Side-chain substitutions in a minibinder for a CCCH zinc finger protein

The target is a CCCH zinc finger protein from Lamiales, possibly a single domain of it: MLLQMNGNKEFDVPSLTLKESSGLELTHDDFHDLLDEALYESDDFRMYGYKVTRCPRRYRHNWMSCPFMHFGEKARRRDPRLYNYVGILCPDHKDGMCLRGDSCVFAHGAFEHWLHPDKYRTRMCNARAFCSRRVCFFAHSVQELRQETCYPWY

The starting design is an 87-residue minibinder: MRRKKTKEERMEEVYQIMLALIGIIFAFVDLDNPESVRAEREAYLAVIRRHIARARSEESRLYLEDMYDFLENLPEEDLVKLIRELQ

Every structure here is computed, and every statement about binding is inferred from those structures without any measurement.

The first variant, I24L+F28L+A43L, is predicted to bind about as tightly as the starting design, which remains the reference, the best design so far. In the binder's first helix, L24 keeps the contact with target L35 and adds F11 and P56, while L43 in the second helix settles against target E41. The smaller leucine at loop position 28 still meets target D44, F45 and Y48 but loses G49 and R81. The binder also shifts, parting its Y63 from target L24, so gains and losses may cancel.

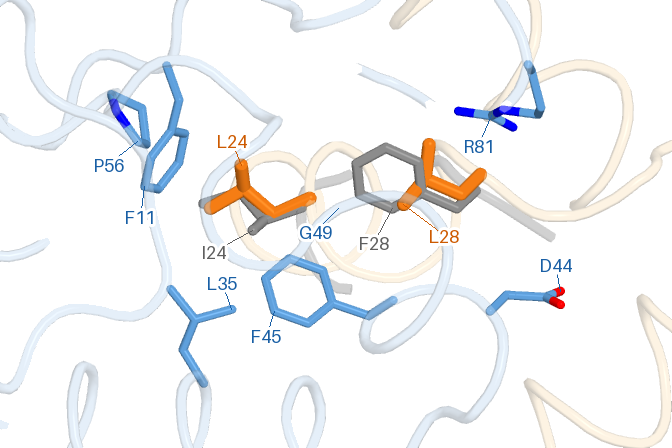
F28L and I24L near target F11, L35, D44 and F45, with old side chains gray, new ones orange and target residues blue. Only one of the repeated predictions is pictured each time, with dashes for its possible hydrogen bonds; only those that persist from model to model count as bonds in the text.

I25V+F28Y+A43K is expected to be a stronger binder and becomes the reference. Y28 keeps an aromatic ring against target D44, F45, Y48 and G49, and adds hydrogen bonds to T53 and, through backbone, to R81. Where alanine only grazed target E41, the long, positive K43 forms a salt bridge with target D43. V25 gives up target L35 but retains A38 as the pose shifts. The new polar contacts plausibly explain the gain, though no single substitution can be credited.

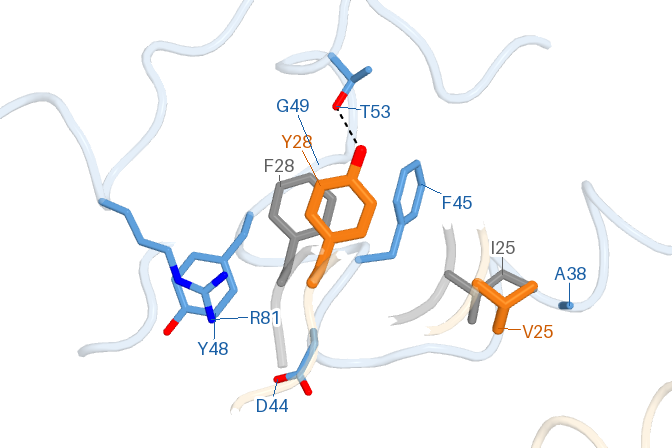
F28Y and I25V with target A38, F45, Y48, T53 and R81.

With Y28H+V29L+L86Y, predicted binding is essentially unchanged, and the reference stays. H28 preserves much of the ring packing and the backbone hydrogen bond with target R81, but loses F45 and T53. Its neighbor L29 loosens the contact with target D44, and Y86 in the fourth helix finds no steady partner. The bond to T53 therefore seems dispensable, at least in this combination.

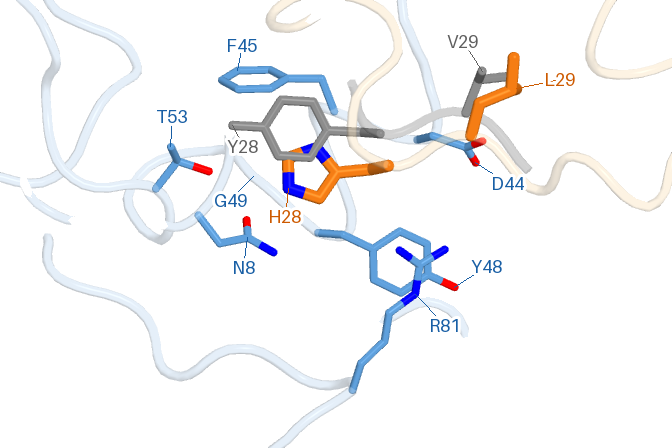
Y28H and V29L beside target D44, Y48, T53 and R81.

K5N+D30K+K43F is predicted to bind far more weakly and is discarded. No reliable complex emerges, so only the old contacts offer clues. The binder's loop residues K5 and D30 merely brush the target, whereas K43 pairs with target D43. Phenylalanine cannot make that salt bridge and brings a bulky hydrophobic ring to an acidic surface, which may contribute.

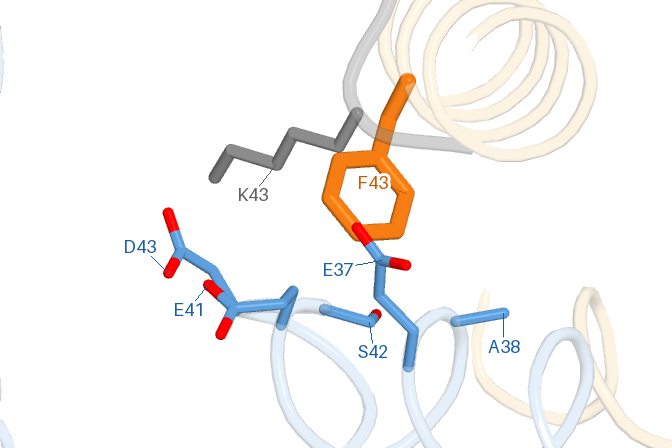
K43F near target E41, S42 and D43.

E13S+Y28D+E40T is also expected to be a much weaker binder, with no dependable placement on the target. Aspartate at 28 removes a well-packed ring and would put negative charge beside target D44. The short S13 and T40 may also fail to reach target L24 and S42, which the respective glutamates contact.

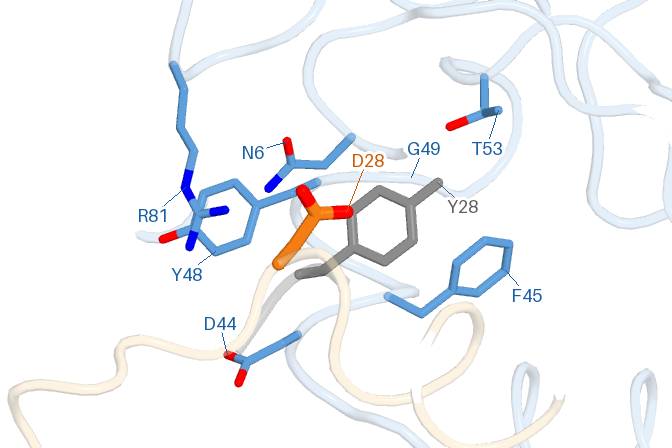
Y28D, laid onto the earlier design's pose, among target D44, F45, Y48 and R81.

For V47A+E59L+L64V, the prediction is again much weaker binding, and the pose is uncertain. In the reference, V47 on the second helix rests against target E37, A38 and E41, and L64 on the third meets target L26. Shortening both could leave gaps. E59L removes a like-charge pairing with target E25, but any benefit is not enough to rescue the variant.

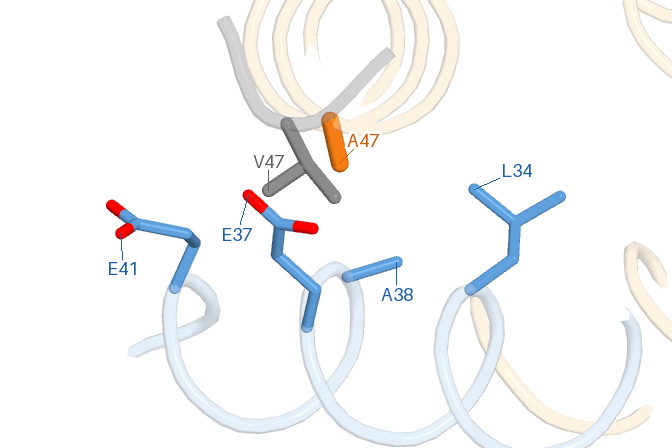
V47A facing target L34, E37, A38 and E41.

V29R+K43N+H51Y is predicted to bind far more weakly too, without a trustworthy pose. Neutral asparagine cannot maintain the salt bridge to target D43. Tyrosine may be too large for the site where H51 lies against target D33 and L34 and hydrogen-bonds to E37. Arginine at 29 might in principle pair with target D44, but complementary charge does not guarantee a fit.

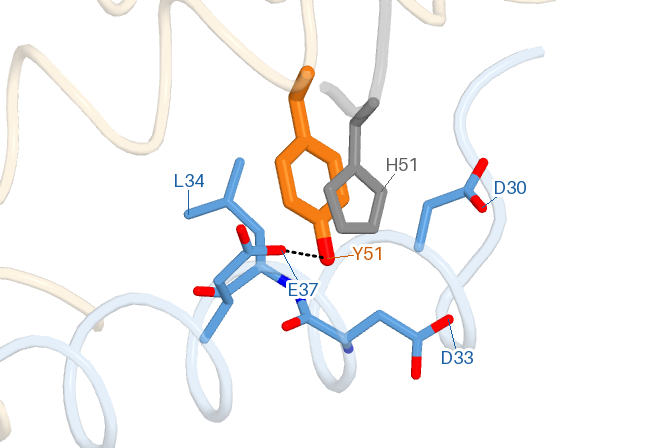
H51Y alongside target D30, D33, L34 and E37.

K5R+E13Q+E40P is expected to bind much more weakly than the reference. R5 gains packing and a backbone hydrogen bond at target G23, but Q13 only skims L24, and P40 loses the glutamate's packing and hydrogen bond with target S42. Proline also lacks the amide hydrogen needed within a helix, so it may distort the binder's second helix.

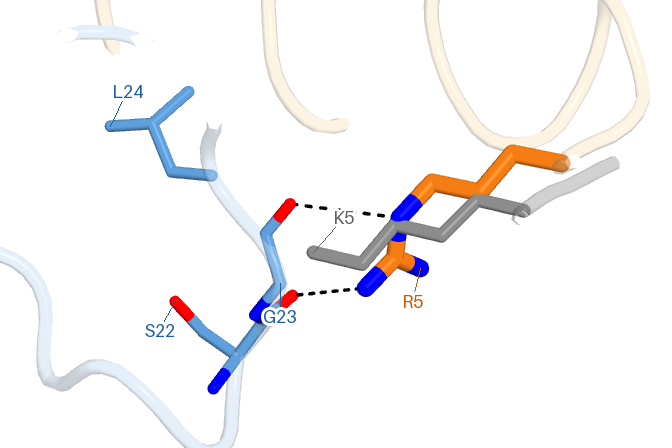
K5R next to target S22, G23 and L24.

Y28F+S36V+R84Y brings a large predicted loss of binding. F28 still lies against the same target patch, but without the hydrogen bonds to T53 and R81. Neither V36 nor Y84 holds a steady contact. The binder shifts: its M67 gains target L34, while V25 and V29 leave target A38 and D44. Since histidine was tolerated without the T53 bond, the missing hydroxyl is unlikely to be the whole explanation.

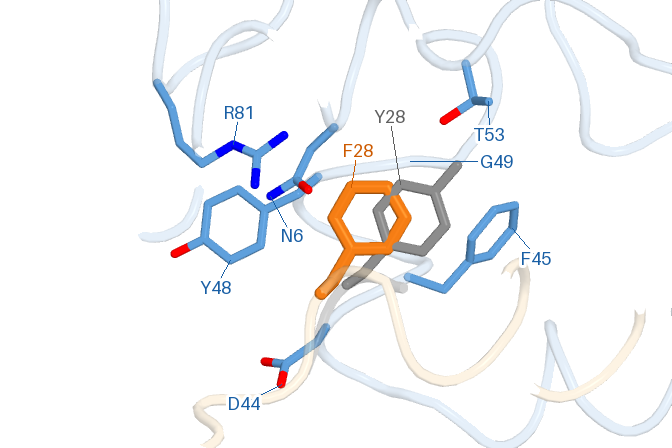
Y28F with target F45, Y48, T53 and R81.

E13D+E40P+R50Y is expected to be a far weaker binder, and its position on the target is unresolved. Besides placing proline in the second helix again, it removes R50, whose positive charge bridges target E37 and E41. Tyrosine cannot replace that pairing, and the shorter D13 may fall short of target L24.

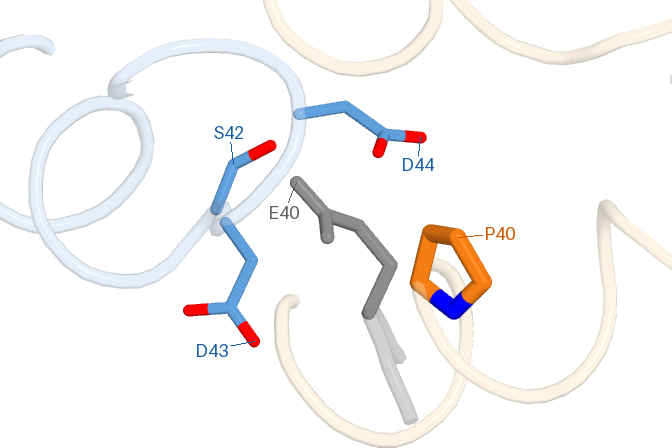
E40P near target S42, D43 and D44.

E13D+V29T+Q87F is likewise predicted to bind much more weakly. Some changes look favorable: T29 hydrogen-bonds to target D44, and the terminal F87 lies against the hydrophobic target residues M5 and F11. However, D13 no longer packs against target L24, V25 loses A38, and Y28 loses its backbone bond with R81. The new contacts apparently fail to compensate.

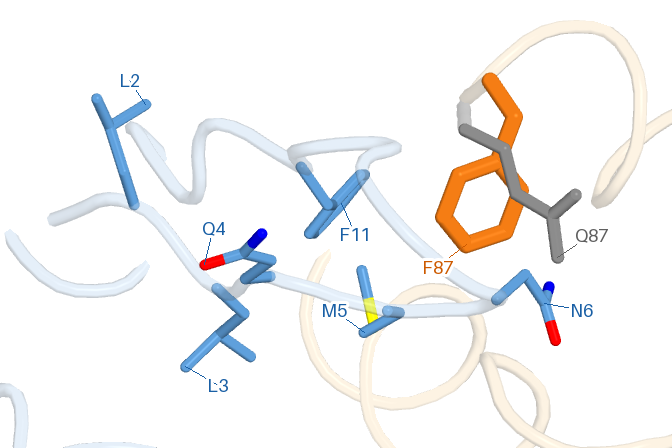
Q87F near target L3, M5 and F11.

E13A+A20R+H51R is predicted to bind more weakly, though the drop is less severe. R20, in the first helix, reaches target L3, and R51 makes a salt bridge with target E37 in place of histidine's hydrogen bond. Yet R51 loses target L34, and both A13 and Y63 are out of contact with target L24. The lost hydrophobic packing may outweigh the new charge pair.

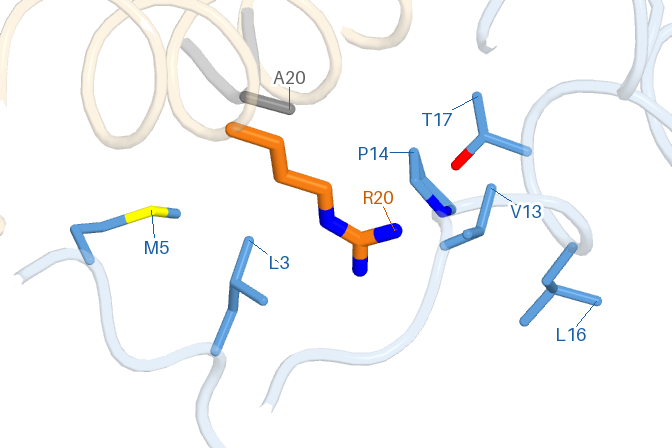
A20R near target L3, V13, P14 and L16.

M18A+A20K+R56D is expected to be a stronger binder and replaces the reference. K20 packs against target L16, which alanine only grazed, probably using the hydrocarbon part of its long side chain. Neither A18 nor the loop residue D56 holds a steady contact, so any effect of theirs is likely indirect. The pose shifts, letting binder S60 hydrogen-bond to target D30, M67 meet F31 and L82 meet L3, while E59 stops packing against target E25. The gain may owe as much to this reseating as to the lysine itself.

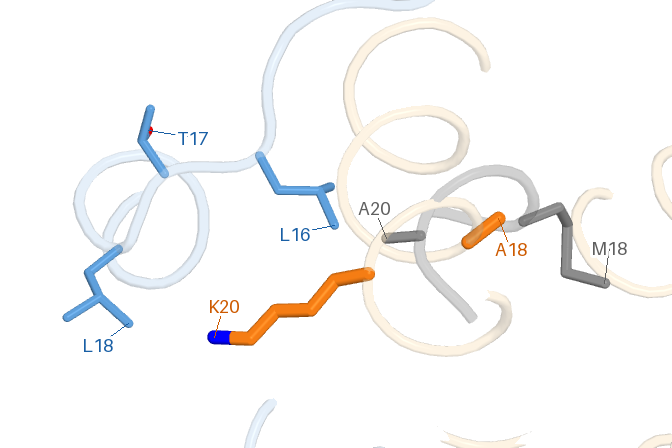
A20K and M18A with target L16, T17 and L18.

Against this new reference, E40M+D78F+E85R is predicted to bind far more weakly and yields no reliable pose. Methionine removes the like charge near target D44, but is a poor replacement for glutamate in the hydrogen bond to S42. In the fourth helix, F78 puts a hydrophobic ring at a site with no steady target partner, and R85 reverses the charge of a residue that rests on target M1.

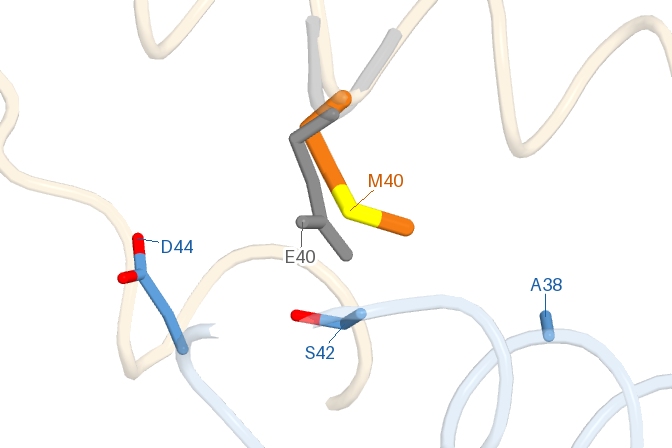
E40M beside target A38, S42 and D44.

E13D+I24T+D78E is expected to be a much weaker binder as well. T24 still touches target L35 and L39, but its smaller, polar side chain probably suits these leucines less well than isoleucine does. D13 gains target L24, E78 brushes L3 and Q4, and K20 moves from target L16 to L18. These modest changes do not clearly explain so large a loss.

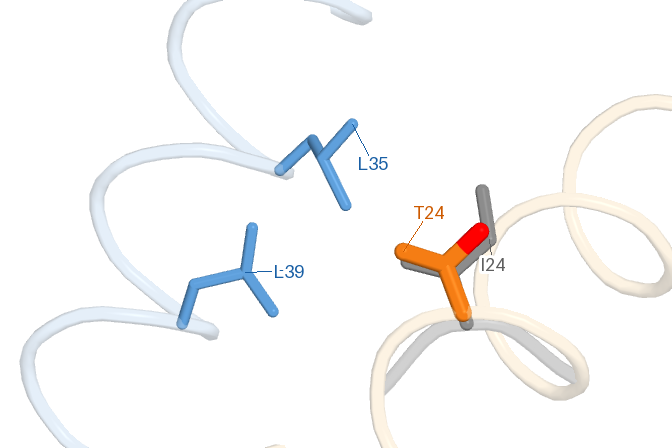
I24T against target L35 and L39.

The best design overall carries M18A+A20K+I25V+F28Y+A43K+R56D. It has a confidently modelled interface and is predicted to bind far more tightly than the starting design: MRRKKTKEERMEEVYQIALKLIGIVFAYVDLDNPESVRAEREKYLAVIRRHIARADSEESRLYLEDMYDFLENLPEEDLVKLIRELQ

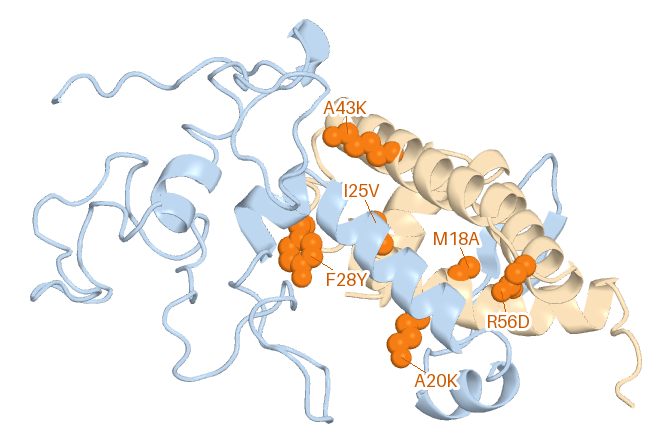
The final complex, with the target pale blue, the binder pale orange and side chains that differ from the start as orange spheres.

The predictions favor a binder that covers this target's hydrophobic residues and complements its acidic ones. Nonpolar side chains at binder positions 17, 21, 24 and 67, with aromatic Y44 and Y63, cover target F31, L34, L35 and L39. Binder Y15, L19, K20, F70, L74, L82 and L86 extend the packing over the target's N-terminal segment. Position 28 favors a ring that can also hydrogen-bond, set against target F45 and Y48.

Along the second helix, the models favor positive side chains at 43, 50 and 54 for target D43, E37 and E41, with valine at 47, histidine at 51 and glutamate at 40 for target S42. Every variant replacing E40 or E13 is predicted to bind more weakly, although E13 has no steady contact in the final design and these substitutions never come alone. With the same caution, the predictions argue against proline in the second helix, negative charge at 28, smaller or polar replacements at hydrophobic contacts, and trading established interactions for new ones at the binder's ends.